The target is a bacterial dephospho-CoA kinase, the enzyme that carries out the last step of coenzyme A synthesis. Its binding site is mostly helical, with a few loop residues, and mixes nonpolar and charged side chains.

Target sequence: MSNNLRRLIGITGGIATGKSTVSQYLADTYKLPILDADLYAREAVQTNSPILFNIFKRYGDRVQLPDGSLNRKQLGEIIFNNLEEKNWLESQIHPYVRERFQSEIERTDARTIALVIPLLFEAKMTDLITEIWLIYCSFQEQIRRLIERDKLSKEQAIARIQSQIPIEEKVAWADVILDNSSTLENLFRQIDDAFCQSTNLK

The starting design is a 73-residue helical minibinder: MSEIDFEELEREAFERLLRYNMVEFSELLFDDPIEIAVALLVAERYGVSLEEAVRRYEEWRRRNGSSYSRRRR

The two are predicted to dock like this:
């Protein structure tokens, strides 16, 4: 009972739903430590990483720059057209990301920690967290934001949204749904309600 | 000189990334994954270096107001 003292909030959601807005608000307002899956994934392929050495062993000198760092363009040539190689690279990176989350959780004294994991369900990382927060917005709003932010065509935006697990499936798995289809004020109120989980039992 | 249809190449590059579920993964590894994917198609199809393909694509994007986000600086 009492050894379950940690609240580990997993923040996920579809592309362009506002995950960073939510995590930033939690950091600024509630001073939560924020752990970021994307940061750890990039860390995995930095110079001197054991995973980078595995990459060099598999692909040889073509993917190595003279300074020992990763030739990302050459890696792109390998994986953009070869699913088997993409899957292998993911199999190297995902365990590193998981281990980094675990070690950072152990190092951090805070009772509540937020973990930003965009592909929480797709990468099967729900065991790392105690509470799933899904950031939702309407399909039309995702399209609008992708066009504006990423300069995609409408067709490209639709295709990108549809490449992820459908939002309806994620809704069923989430503990908290934050609706970011309207104003930031409304979103922040929902964050406050969900975070403060007062003795009010809904 | 050949005229490069970058609008078609952008669509084709993006479809390649989607086919292998690469869009999100490639954004972790690359600052500008669509630039790389388009440049690879240009290099393959027109026999130019990857560096030259990048230069041509970036110039086209600038002239046409199409600007794919790079990774945050």
């Amino acid at each position: 009972m009492s050894n379950n003292l940690r609240r580990l909030i997993g923040i996920t959601g579809g592309i362009a739903t506002g995950k960073s807005t939510v995590s930033q608000y939690l950091a600024d307002t509630y001073k939560l430590p924020i752990l970021d899956a994307d940061l750890y994934a990039r860390e995995a392929v930095q110079t001197n990483s054991p995973i980078l050495f595995n990459i060099f062993k598999r692909y040889g000198d073509r993917v190595q720059l003279p300074d020992g760092s990763l030739n990302r363009k050459q890696l792109g040539e390998i994986i953009f057209n070869n699913l088997e190689e993409k899957n292998w690279l993911e199999s190297q990176i995902h365990p590193y990301v998981r281990e980094r989350f675990q070690s950072e959780i152990e190092r951090t004294d805070a009772r509540t920690i937020a973990l930003v994991i965009p592909l929480l369900f797709e990468a099967k990382m729900t065991d790392l967290i105690t509470e799933i927060w899904l950031i939702y917005c309407s399909f039309q709003e995702q399209i609008r934001r992708l066009i504006e932010r990423d300069k995609l065509s409408k067709e490209q935006a639709i295709a990108r949204i549809q490449s992820q697990i459908p939002i309806e499936e994620k809704v069923a798995w989430a503990d908290v749904i934050l609706d970011n289809s309207s104003t930031l004020e409304n979103l922040f109120r929902q964050i406050d309600d969900a975070f403060c989980q007062s003795t009010n039992l809904k | 000189m050949s005229e490069i249809d970058f609008e078609e190449l952008e669509r084709e590059a993006f479809e390649r990334l989607l086919r292998y579920n690469m869009v999100e993964f490639s954004e972790l590894l690359f600052d500008d994954p669509i630039e790389i994917a388009v440049a690879l198609l240009v290099a393959e199809r027109y026999g130019v270096s990857l560096e030259e393909a990048v230069r041509r694509y970036e110039e086209w994007r600038r002239r046409n107001g199409s600007s794919y986000s790079r990774r945050r600086r």

The site includes target residues A41 and R42, much of the stretch from L70 to I93, the loop residue L119, and part of the segment from D150 to Q164. All structures and binding outcomes here are computed, with nothing measured. Each candidate carries one binder mutation and is compared with the reference, the best design up to that point.

## Candidate 1: L17V

With L17V in place, the binder is predicted to bind worse than the starting design. L17, in the binder's first helix, rests against target F80. The variant has no reliably modelled pose, so its contacts are unknown. Valine is shorter than leucine and less comfortable in a helix, and either could explain the loss. L17 stays.

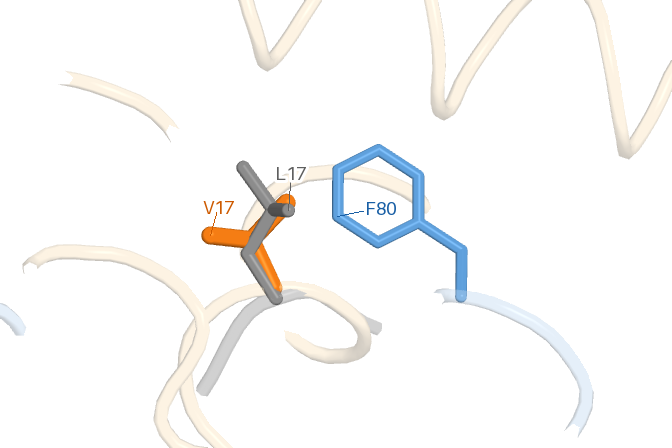
L17V beside target F80, with the old side chain in gray, the new one in orange and the target in blue. Throughout, dashed lines are the polar contacts of just the one model drawn; the description keeps to bonds found in a majority of the models.

## Candidate 2: L28Q

According to the prediction, the L28Q variant binds about as well as the reference. L28, in the binder's second helix, lies against target D38 and A41. Glutamine keeps the A41 contact and forms hydrogen bonds to D38 and, through the backbone, to target R42. Binder E35 also gains a salt bridge with target K73. The new polar bonds may only repay the cost of shedding water, and the mutation is not carried forward.

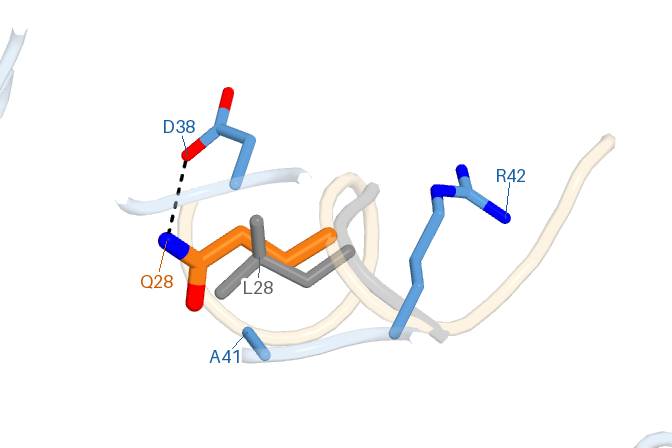
L28Q with target D38, A41 and R42.

## Candidate 3: F25D

The F25D mutation is predicted to compromise affinity. From the second helix, binder F25 contacts target I79, K86, L89, E90 and I93. The aspartate variant cannot be placed on the target with confidence. A likely reason is that a short, charged side chain suits neither the three aliphatic residues nor the acidic E90. The reference is unchanged.

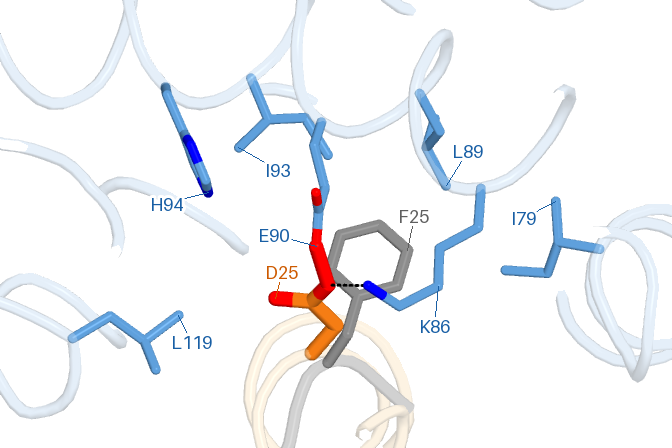
F25D among target I79, K86, L89, E90 and I93.

## Candidate 4: V23F

With V23F in place, the binder is expected to bind better. Both side chains reach from the second helix to target R160, but phenylalanine offers a broader surface that could lie along the arginine. Elsewhere, binder Y20 eases away from target L83, and binder R71 no longer sits near the like charge of target R42, which may also help. V23F enters the reference.

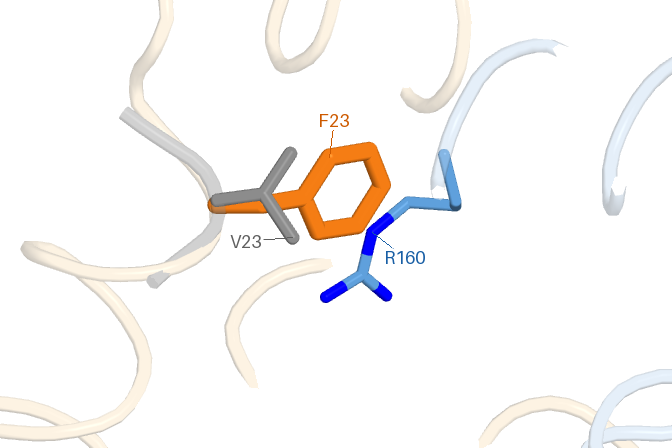
V23F next to target R160.

## Candidate 5: L29I

The prediction puts the L29I variant roughly level with the reference. At the end of the binder's second helix, either residue touches target V45 and makes a backbone hydrogen bond to target R72. Isoleucine adds target I93, while binder F30 and I36 pick up target L75 and G76, respectively. The added contacts bring no clear benefit, suggesting that either aliphatic shape is adequate. L29 is retained.

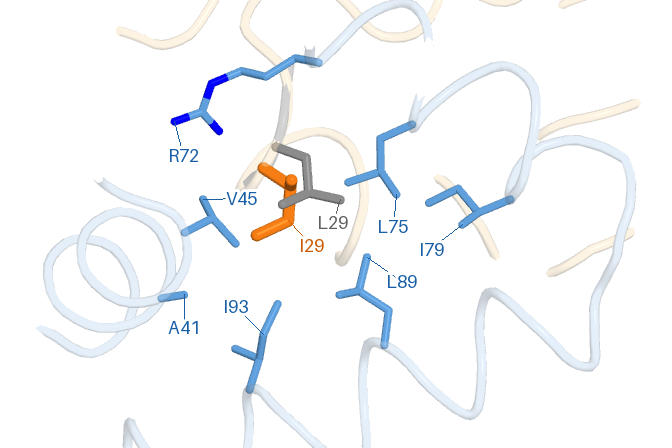
L29I with surrounding target residues, including V45, R72 and I93.

## Candidate 6: Y20L

The Y20L mutation boosts computed affinity. In the reference, Y20 ends the binder's first helix and only grazes target L83 and K86. Leucine is similarly peripheral, brushing those two and target F80, so the contacts do not explain the gain. Leucine's preference for helices is one possible contribution. Y20L joins V23F in the reference.

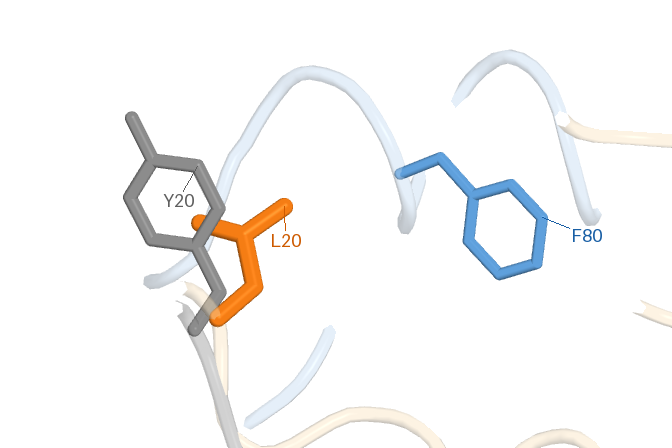
Y20L near target F80.

## Candidate 7: L18E

With L18E in place, predicted binding is far worse. Binder L18, in the first helix, sits against target A159 and R160, and the glutamate variant yields no trustworthy pose. Although an acid might pair with arginine, this position probably needs to cover the alanine and the nonpolar stem of R160, where a buried charge would be costly. L18 stays.

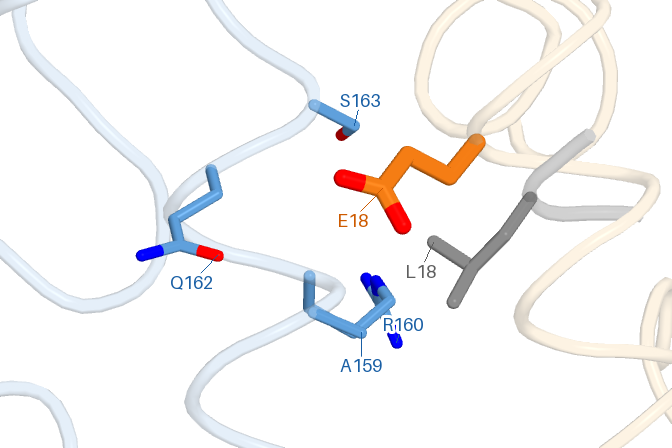
L18E with target A159, R160, Q162 and S163.

## Candidate 8: E24W

According to the prediction, the E24W variant binds worse than the reference. Binder E24, in the second helix, touches target L119, forms a salt bridge with target R160 and hydrogen-bonds to target Q164. Tryptophan keeps only the L119 contact. Its larger nonpolar surface apparently does not make up for the lost polar interactions, and the mutation is dropped.

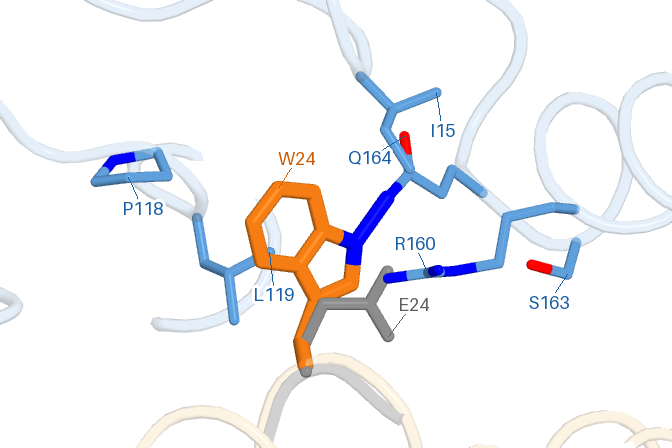
E24W with nearby target residues, including L119, R160 and Q164.

## Candidate 9: R70M

The R70M mutation leaves predicted affinity about the same. R70 lies in the binder's C-terminal tail and skims target R149 and D150, while methionine makes no consistent contact. The arginine seems to contribute little despite the nearby acid, as is common for an exposed loop residue. The reference keeps R70.

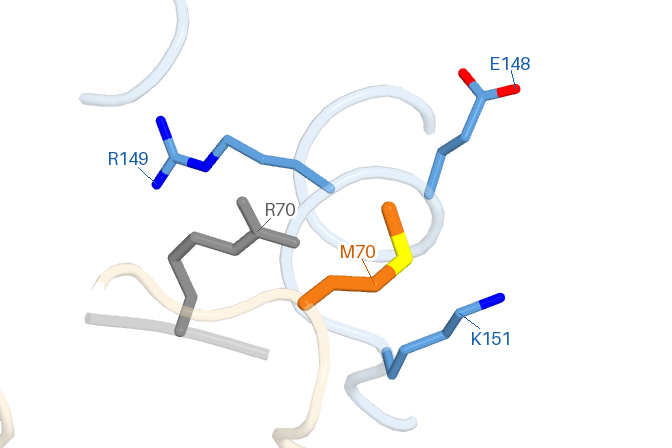
R70M, with the old binder overlaid on the new pose, near target E148, R149 and K151.

## Candidate 10: E24G

With E24G in place, the modelled binding is weaker. Glycine gives up the bonds to target R160 and Q164 and scarcely reaches target L119. Neighbouring contacts shift too: binder L18 loses target R160, binder F25 trades target I79 and K86 for H94, and binder L20 gains a backbone hydrogen bond to K86.

Both a very large and a very small replacement do worse here, which points to glutamate's polar interactions as useful in this reference. Glycine may also loosen the second helix. E24 stays.

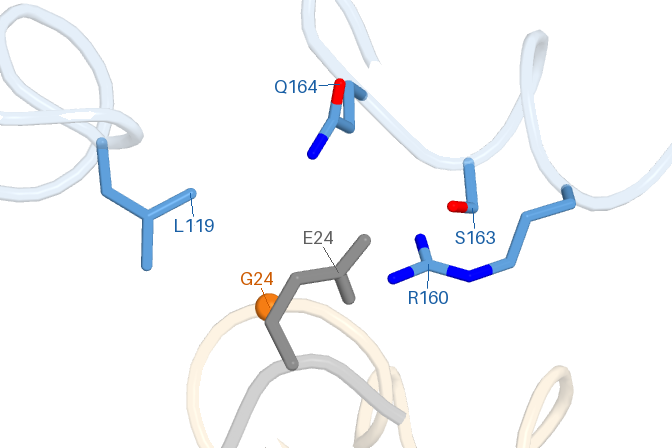
E24G with target L119, R160, S163 and Q164.

## Candidate 11: F25I

The F25I mutation is predicted to raise affinity. Isoleucine keeps target I79 and L89 but gives up K86, E90 and I93. Nearby packing rearranges: binder L28 moves from target D38 to R42, binder L29 gains target L75, and binder F30 moves from target I79 to K73. Binder F14 also loses target R160.

Taken with F25D, this suggests that the position needs a nonpolar side chain, and that a compact one lets the second helix settle more favorably. F25I is carried forward with Y20L/V23F.

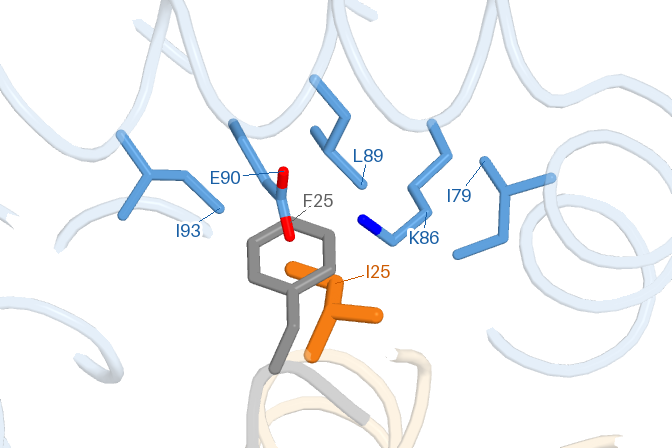
F25I among target I79, K86, L89, E90 and I93.

## Candidate 12: F14D

With F14D in place, the binder is expected to bind far worse. F14, in the binder's first helix, covers target L152 and Q156, and no dependable pose emerges once it is replaced. Aspartate presumably lacks both the reach and the nonpolar surface to take over from the ring. F14 is retained.

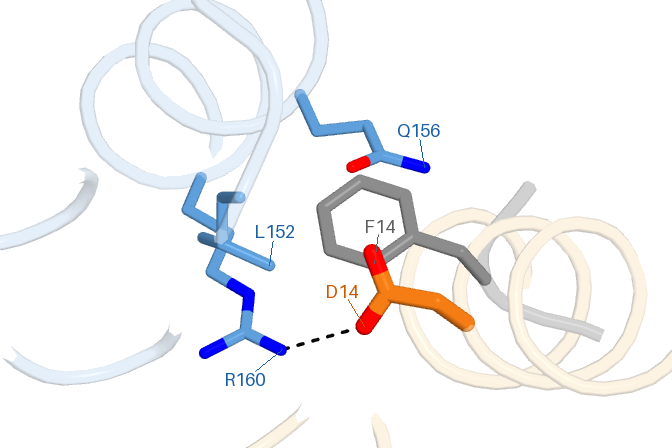
F14D with target L152, Q156 and R160.

## Candidate 13: M22F

According to the prediction, the M22F variant binds far worse than the reference. At the start of the binder's second helix, both residues contact target I79, F80 and K86, so the contacts alone do not account for the large loss. Flexible methionine may fit between these side chains in a way that a rigid ring cannot. M22 stays.

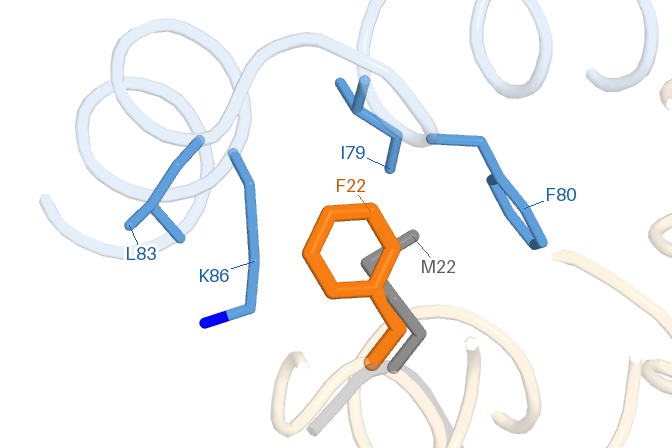
M22F with target I79, F80, L83 and K86.

## Candidate 14: L18V

The L18V mutation essentially spares computed affinity. Valine keeps target A159 but no longer reaches target R160. Set beside the large loss with glutamate in an earlier reference, this suggests that nonpolar character matters more than length at this first-helix position. With no clear gain, the reference keeps L18.

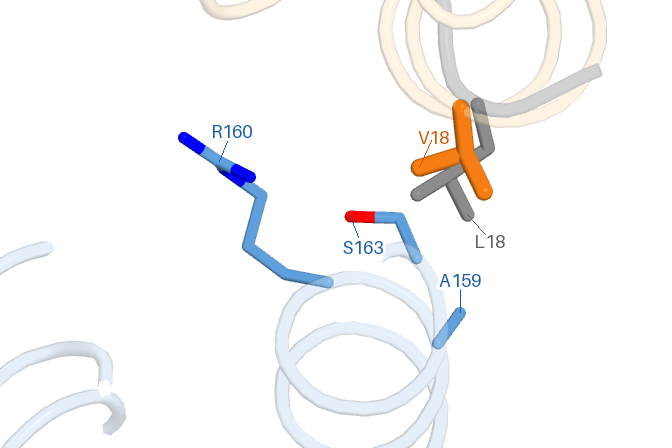
L18V with target A159, R160 and S163.

## Candidate 15: S26F

With S26F in place, predicted binding improves. Binder S26, in the second helix, touches only target F80, whereas phenylalanine spans target G76, I79 and F80. Because G76 has no side chain, it plausibly leaves a hollow on the target helix that the ring can fill.

Binder L41 also reaches F80, and binder F14 regains target R160. In exchange, binder R16 loses a hydrogen bond to target N81, and binder L29 leaves target V45. S26F is added to the reference.

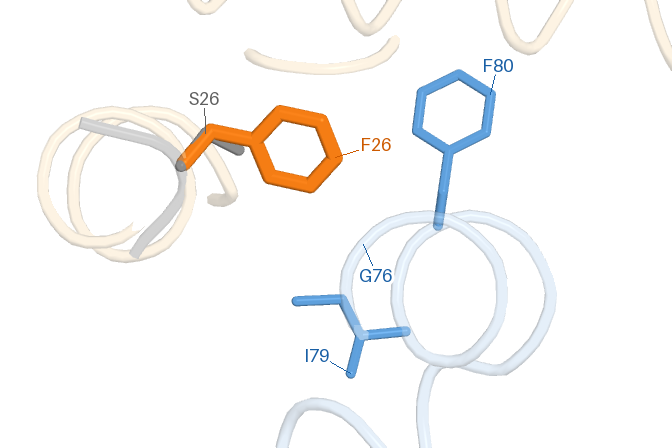
S26F with target G76, I79 and F80.

## Candidate 16: A37E

The prediction has the A37E variant binding worse than the reference. Both residues touch target F80 from the binder's third helix. With glutamate, however, binder L17 and M22 lose F80 and binder F26 loses target G76, while binder R16 and E44 gain hydrogen bonds to target N81. The larger, charged side chain appears to disturb the nonpolar cluster around F80 by more than those bonds repay. A37 stays.

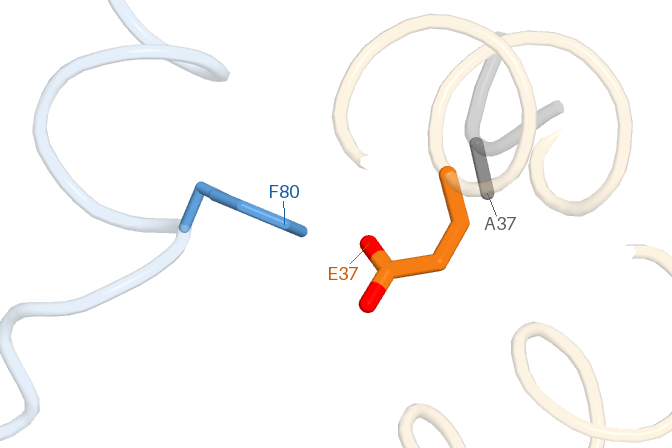
A37E beside target F80.

## Candidate 17: L40K

The L40K mutation severely compromises predicted affinity. Binder L40, also in the third helix, lies against target E77 and F80. Lysine keeps both contacts and adds a salt bridge to E77. Binder L50 and Y68 gain contacts too, though binder R16 loses its hydrogen bond to the backbone of F80.

These changes do not readily explain so large a drop. Placing a charge against F80 may cost much more than the salt bridge returns. L40 is retained.

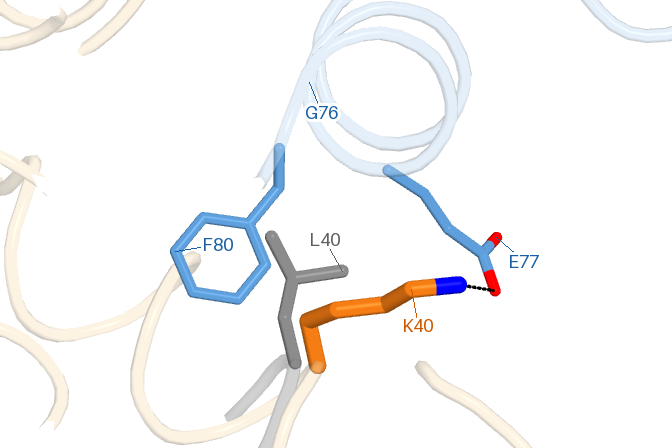
L40K with target G76, E77 and F80.

## Candidate 18: F23I

With F23I in place, the binder is expected to bind about the same. Isoleucine rests on target R160 as phenylalanine does. Binder E24 recovers its salbridge to R160, which this reference lacks, while binder L18 gains target S163 and binder F14 loses R160. An aromatic ring therefore seems unnecessary here. The earlier gain over valine may reflect nonpolar size, although the two comparisons use different backgrounds. F23 stays.

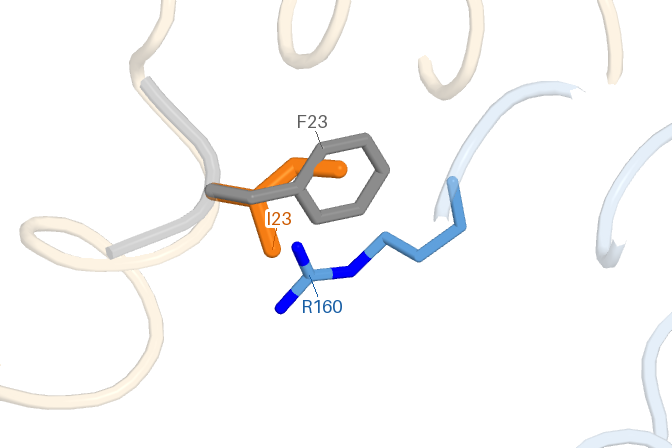
F23I next to target R160.

## The resulting design

The best design in the series is Y20L/V23F/F25I/S26F. It is predicted to bind far better than the starting design, and its interface is modelled with confidence.

Final sequence: MSEIDFEELEREAFERLLRLNMFEIFELLFDDPIEIAVALLVAERYGVSLEEAVRRYEEWRRRNGSSYSRRRR

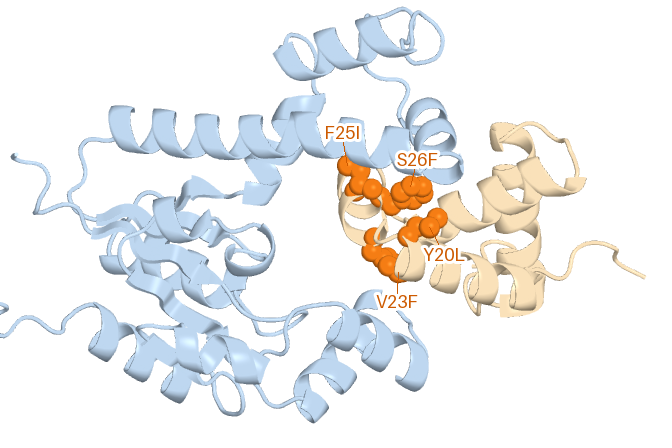
The whole final complex, with the target in pale blue, the binder in pale orange and the side chains that differ from the start as orange spheres.

## What the target asks of a binder

The predictions favor a nonpolar enclosure around target F80, formed by binder L17, M22, F26, A37, L40 and L41. Shape matters within it: leucine is preferred to valine at 17, flexible methionine to phenylalanine at 22, and phenylalanine to serine at 26. Next to this cluster, target I79 and L89 are best served by a compact aliphatic residue, isoleucine, at binder position 25.

Around target L152, Q156, A159 and R160, the predictions favor phenylalanine at binder position 14, leucine or valine at 18, and phenylalanine or isoleucine at 23. Glutamate at 24 outperforms tryptophan and glycine, although it contacts only target L119 in the final model. Leucine is preferred to tyrosine at the peripheral binder position 20, while 28, 29 and 70 each tolerate the one replacement tried.

The main thing to avoid is charge at the nonpolar contacts. It lowers predicted binding at binder positions 25 and 37, and sharply so at 14, 18 and 40. In these models, an added hydrogen bond or salt bridge does not make up for disturbing a well-fitted nonpolar surface.